# Side-chain replacements in a minibinder against a bacterial CaMKII association-domain protein

The target was a bacterial protein containing a calcium/calmodulin-dependent protein kinase II (CaMKII) association domain.

Target sequence: MTKNDIEALFDEWNGALQSGDPAHVTALYERDAILLPTISNQVRHNHAEISDYFSDFLALGPWGRIDEANIRRFDGLAINSGIYTFQFNDGSSVQARFSFVYRWNGSRWMIIEHHSSRLPECGQPG

Starting minibinder, 74 residues: MSRREYVRFADRILRRAFRLARRVARLGSGKPRLRKEFYRVMIRLIMMVMDGASPSAVRAEFRRLRRLARELLS

The site on the target combined a loop from Thr38 to Gln42, a helical face bearing Asp56, Ala59 and Leu60, strand residues including Phe88, Val94 and Arg118, and a loop containing Asn89 and Asp90. The binder met it with two helices, the first lying against the target's helical face and the second reaching its loops and strands.

All structures and outcomes here were computed, and none was confirmed by experiment. Each step was compared with the baseline, the best design up to that point.

## 1. M50F

Met50, in the binder's second helix, lay against target Ile39, Ser40 and Asn41, and its backbone hydrogen-bonded to Asn41. Predicted binding after M50F was far worse than that of the baseline. The variant could not be placed reliably on the target. A rigid ring may not fit where flexible methionine followed the loop.

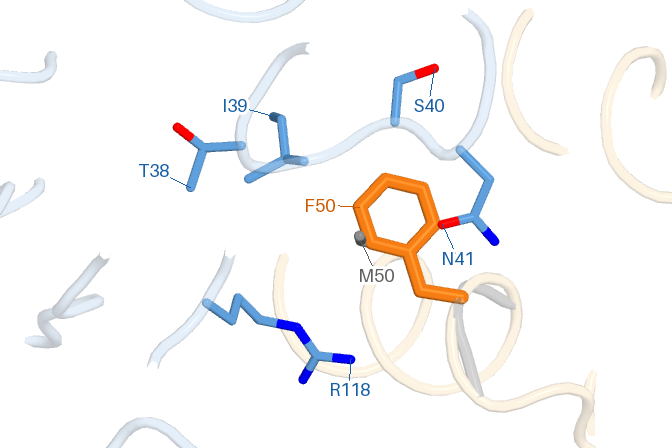
M50F laid onto the earlier design's pose near target Ile39, Ser40 and Asn41, with the old side chain gray, the new one orange and target residues blue. Dashes in these pictures mark polar contacts in a single prediction; the text counts only contacts that most of the models share.

## 2. K36R

Binder Lys36, in the second helix, rested against target Asp90. K36R left predicted affinity about unchanged and was not kept. Arginine made the same contact, suggesting that either long, positive side chain suited this acidic neighbor.

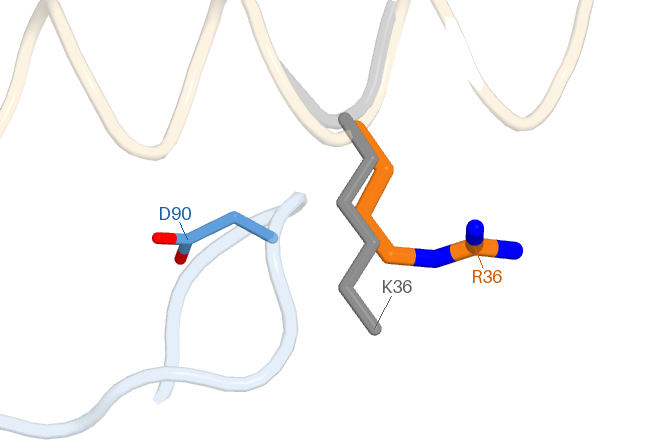
K36R beside target Asp90.

## 3. R22H and M50S

Arg22, in the binder's first helix, formed a salt bridge with target Asp56, while binder Met50 covered the target's Ile39 loop. With R22H and M50S, modelled binding came out weaker than for the baseline. His22 touched target Ser55 and hydrogen-bonded to Asp56. Ser50 hydrogen-bonded to target Arg118 but lost the loop contacts. Reduced packing may have contributed, although the two replacements could not be separated.

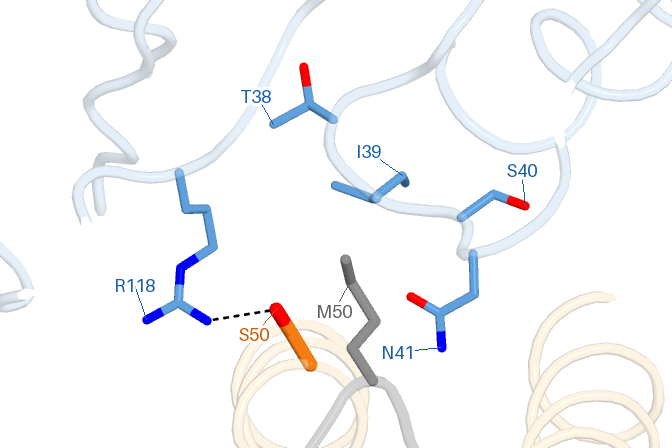
M50S with target Thr38 to Asn41 and Arg118.

## 4. R40E

Binder Arg40, in the second helix, hydrogen-bonded to target Asp90 through its backbone. Computed binding after R40E was on par with the baseline, which stayed in place. Glu40 retained that bond and lay against Asp90 despite their like charges. A backbone bond is available to most residues, which probably explains the tolerance.

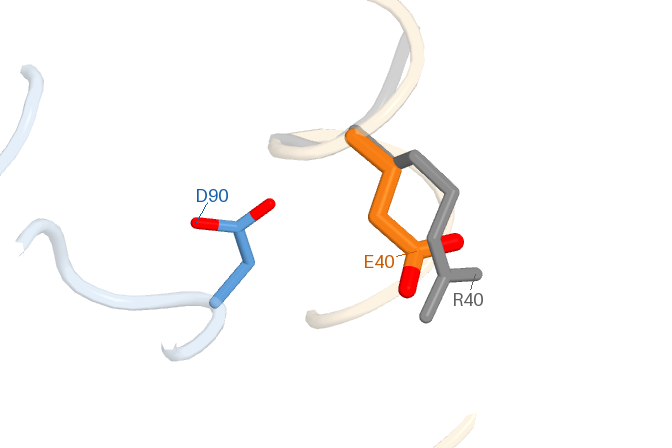
R40E beside target Asp90.

## 5. A21E

Ala21, in the binder's first helix, only grazed target Ala59. A21E sharply lowered predicted affinity, and no dependable bound arrangement emerged. Glutamate may have been too large and too charged for a spot facing the nonpolar target residues Ala59 and Leu60.

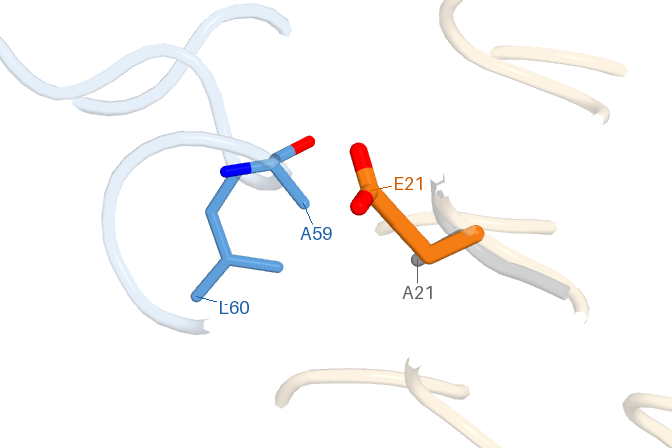
A21E laid onto the earlier design's pose near target Ala59 and Leu60.

## 6. R22E and Y39F

Binder Arg22 paired with target Asp56, and Tyr39, in the binder's second helix, lay against target Leu60 and Asp90. With R22E and Y39F, binding was predicted to be far weaker than for the baseline. The position of the binder became uncertain. Glu22 could have repelled Asp56, and Phe39 lacked tyrosine's hydroxyl, but neither change was isolated.

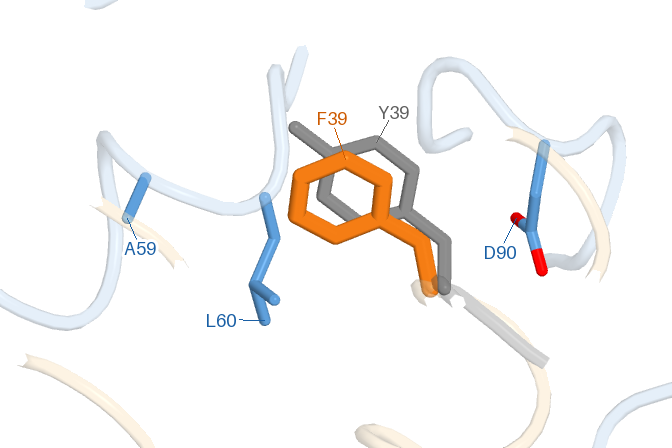
Y39F laid onto the earlier design's pose near target Ala59, Leu60 and Asp90.

## 7. Y39K

Y39K replaced the binder tyrosine that spanned target Leu60 and Asp90. Modelled binding afterward was much worse than that of the baseline, with no trustworthy placement on the target. Although lysine could in principle pair with Asp90, its slender chain probably could not substitute for a broad aromatic ring.

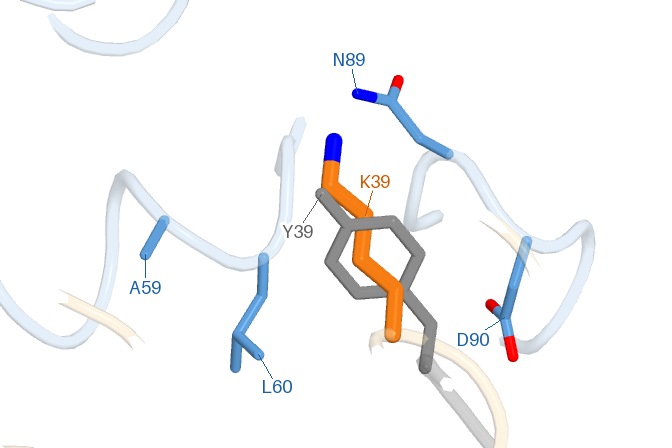
Y39K with target Ala59, Leu60, Asn89 and Asp90.

## 8. V7Q and A17G

Val7 and Ala17, both in the binder's first helix, had no consistent contact with the target. Together, V7Q and A17G raised predicted affinity, and the variant became the baseline. Gln7 reached target Gln42, while Gly17 remained out of contact. The longer polar side chain may have extended the interface, but an indirect effect of glycine on the helix could not be excluded.

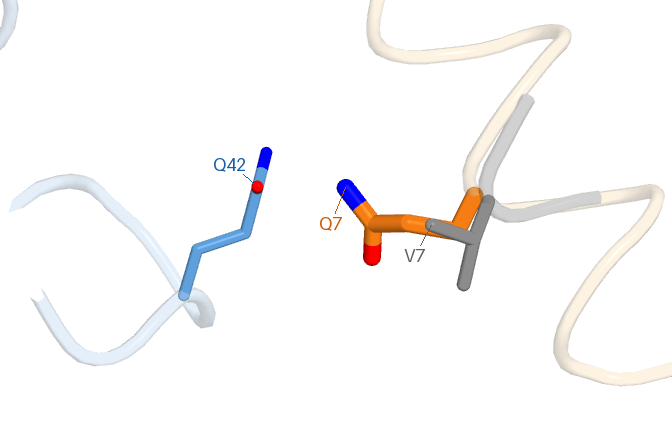
V7Q beside target Gln42.

## 9. R22S

Binder Arg22 still formed its salt bridge with target Asp56. With R22S, computed binding came out weaker than for the new baseline. Ser22 merely brushed target Ala59, and binder Gln7 lost touch with target Gln42. Serine was probably too small to replace either the charge pairing or the bulk of arginine.

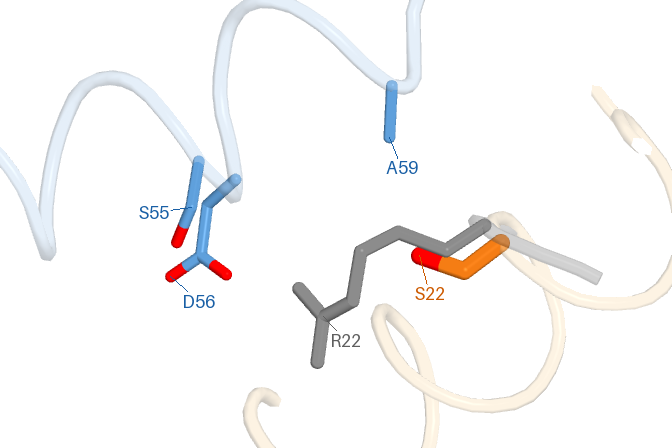
R22S with target Ser55, Asp56 and Ala59.

## 10. D11G and R15S

In the baseline's first helix, Asp11 hydrogen-bonded to target Gln42 and Arg15 formed a salt bridge with target Asp52. Predicted binding after D11G and R15S was far worse than that of the baseline. Neither new residue held a contact, and binder Gln7 also left Gln42. The loss of these polar links was a plausible cause, perhaps compounded by glycine loosening the helix, though each replacement's share was unknown.

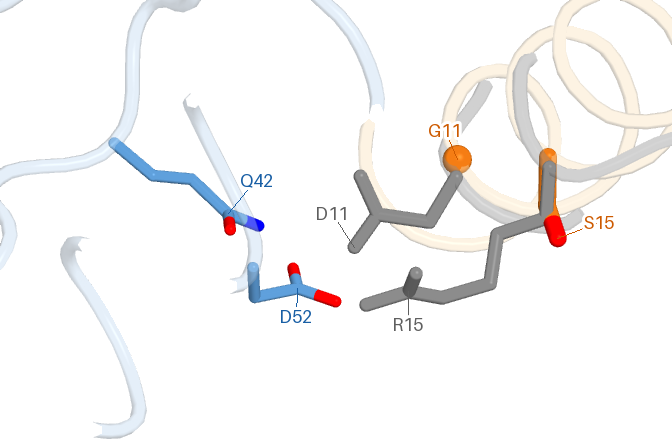
D11G and R15S with target Gln42 and Asp52.

## 11. M50K

Binder Met50 lay along target Ile39, Ser40 and Asn41. M50K greatly lowered modelled affinity. Lys50 still touched Ile39 and hydrogen-bonded to target Asn41 and the backbone of Thr38. Elsewhere, binder Phe18 gained contact with target Ile39 and binder Met47 with target Val94, while binder Gln7 lost target Gln42. The new contacts apparently did not offset the cost of putting a charge where methionine had fitted.

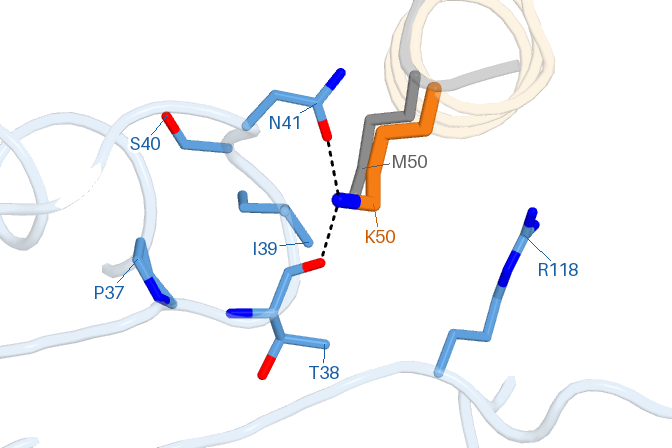
M50K with target Pro37 to Asn41 and Arg118.

## 12. R22Y and V49T

Binder Arg22 paired with target Asp56, and Val49, in the binder's second helix, lightly touched target Asn41. With R22Y and V49T, predicted binding came out about equal to the baseline, and neither was kept. Thr49 stayed marginal, and Tyr22 only skimmed target Ala59. The salt bridge was therefore dispensable in this pairing. The contacts did not explain why this variant fared better than R22S.

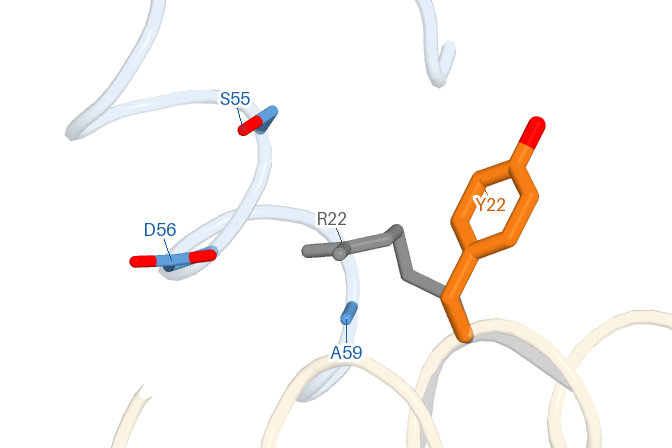
R22Y with target Ser55, Asp56 and Ala59.

## 13. Y39H

In this baseline, binder Tyr39 rested against target Asn89 and Asp90 and hydrogen-bonded to Asn89. Computed binding after Y39H was far worse than that of the baseline. His39 made only glancing contact with target Ala59, Asn89 and Asp90. Binder Met50 also lost target Ser40 and its backbone bond to Asn41, and binder Gln7 lost target Gln42. Tyrosine's larger ring and longer reach probably helped seat the whole binder.

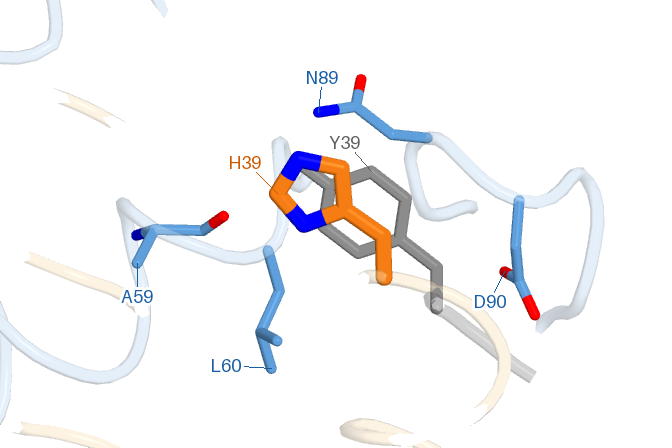
Y39H with target Ala59, Leu60, Asn89 and Asp90.

## 14. D11E and R40F

Binder Asp11 hydrogen-bonded to target Gln42, and binder Arg40 lay against target Asp90. The combination of D11E and R40F lowered predicted affinity. Glu11 kept the hydrogen bond and also pressed against Gln42, Phe40 stayed on Asp90, and binder Gln7 lost its contact with Gln42. The longer glutamate may have displaced Gln7, but the contacts did not clearly implicate either replacement.

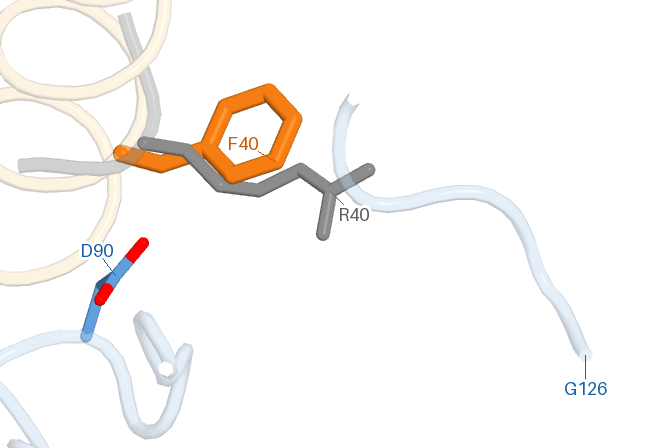
R40F with target Asp90 and Gly126.

## 15. M50H and D51Q

Binder Met50 covered the target's Ile39 loop, and its neighbor Asp51 formed a salt bridge with target Arg118. With M50H and D51Q, modelled binding came out much weaker than for the baseline. No reliable bound geometry was found. A polar ring at position 50 and the loss of negative charge at position 51 could each have been responsible.

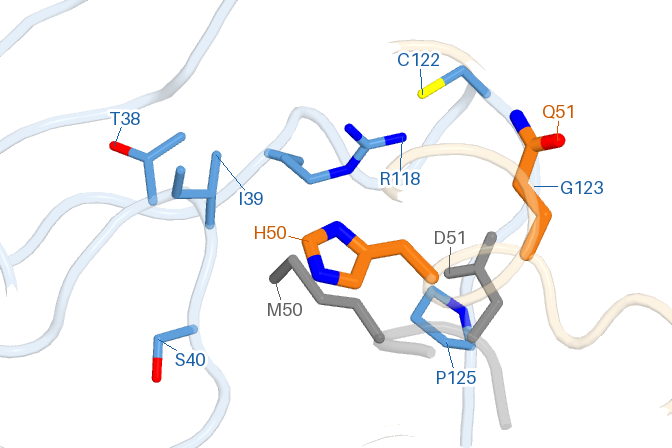
M50H and D51Q with target Thr38, Ile39, Ser40, Arg118 and nearby residues.

## 16. M47F

Met47, in the binder's second helix, lay against target Arg118. Predicted binding after M47F was better than that of the baseline, and the replacement was carried forward. Phe47 kept the Arg118 contact and also reached target Ile39 and Val94. Its broad ring probably filled the space between these nonpolar side chains more completely, and aromatic faces generally sit well against arginine.

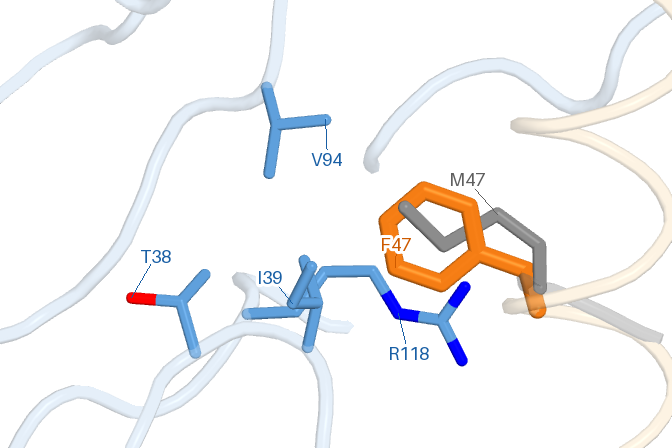
M47F with target Thr38, Ile39, Val94 and Arg118.

## 17. K36R

Binder Lys36 still touched target Asp90 in the baseline containing Phe47. K36R left computed affinity essentially unchanged and was not adopted. Arg36 made only faint contact with Asp90. As in step 2, the choice between these positive residues seemed to matter little.

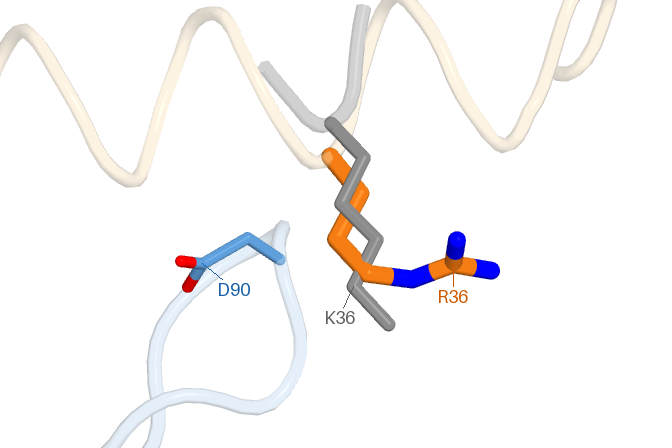
K36R near target Asp90.

## 18. R3P and M50L

Arg3, near the start of the binder's first helix, had no lasting target contact, whereas binder Met50 lay along target Ile39, Ser40 and Asn41. With R3P and M50L, predicted binding came out weaker than for the baseline. Pro3 stayed clear of the target, and Leu50 touched only Ile39. The reduced loop contact was a plausible cause, although this pair alone could not rule out an effect of proline.

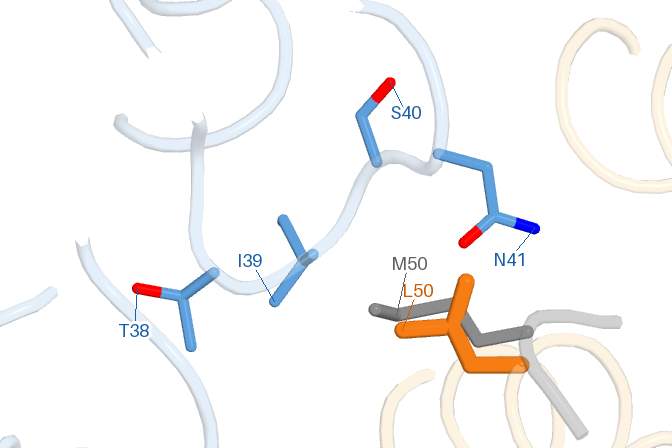
M50L with target Thr38 to Asn41.

## 19. M50L

M50L was made alone, replacing the binder methionine that contacted target Ile39, Ser40 and Asn41. Modelled binding was worse than that of the baseline, so proline was not needed to explain the previous result. Leu50 again retained only Ile39 and lost the backbone bond to Asn41. Nonpolar character was apparently insufficient without methionine's long, unbranched shape.

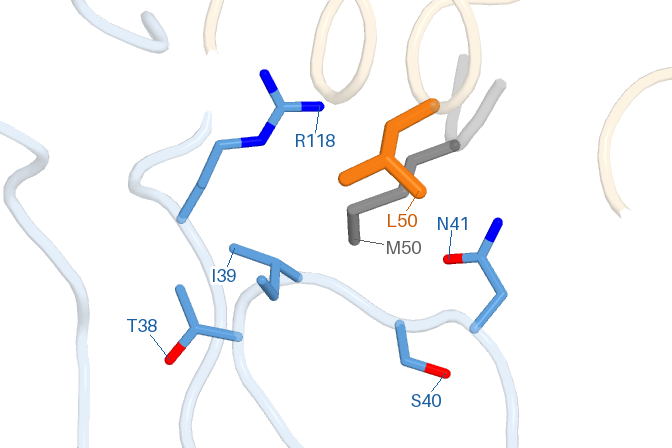
M50L with target Thr38 to Asn41 and Arg118.

## Final design

The best design came from step 16 and carried V7Q, A17G and M47F. It was predicted to bind far better than the starting design, with a confidently modelled interface.

Final sequence: MSRREYQRFADRILRRGFRLARRVARLGSGKPRLRKEFYRVMIRLIFMVMDGASPSAVRAEFRRLRRLARELLS

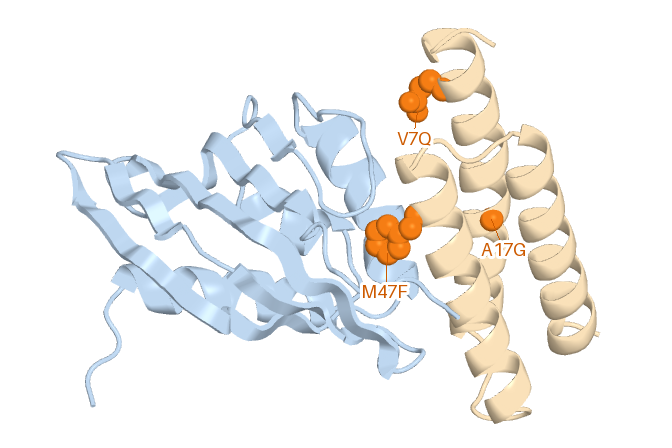
The whole final complex, with the target pale blue, the binder pale orange and side chains that differ from the start as orange spheres.

## What the predictions favor

The predictions favored a largely nonpolar center. Binder Phe18, Ile43 and Ile46, which were never varied, covered target Leu60, with Ile43 also reaching Phe88 and Ile46 reaching Ile39. Binder position 47 preferred phenylalanine to methionine where target Ile39, Val94 and Arg118 met. Position 50 instead favored flexible methionine along the target's Ile39 to Asn41 loop, and position 39 favored tyrosine beside target Asn89 and Asp90.

Around this center, binder Asp51 paired with target Arg118 and binder Arg22 with target Asp56. Asp51 was never changed alone, and Arg22 was replaceable by tyrosine alongside V49T. Binder Gln7 and Gly17 helped as a pair, and Asp11 and Arg15 appeared worth retaining, although none of these was among the final design's main contacts. Binder position 36 accepted lysine or arginine, and position 40 tolerated a charge reversal.

The predictions argued against glutamate in place of the binder's small Ala21, serine at position 22, lysine or histidine at position 39, and phenylalanine, lysine or leucine at position 50. New hydrogen bonds did not rescue variants that gave up methionine's fit against the target loop.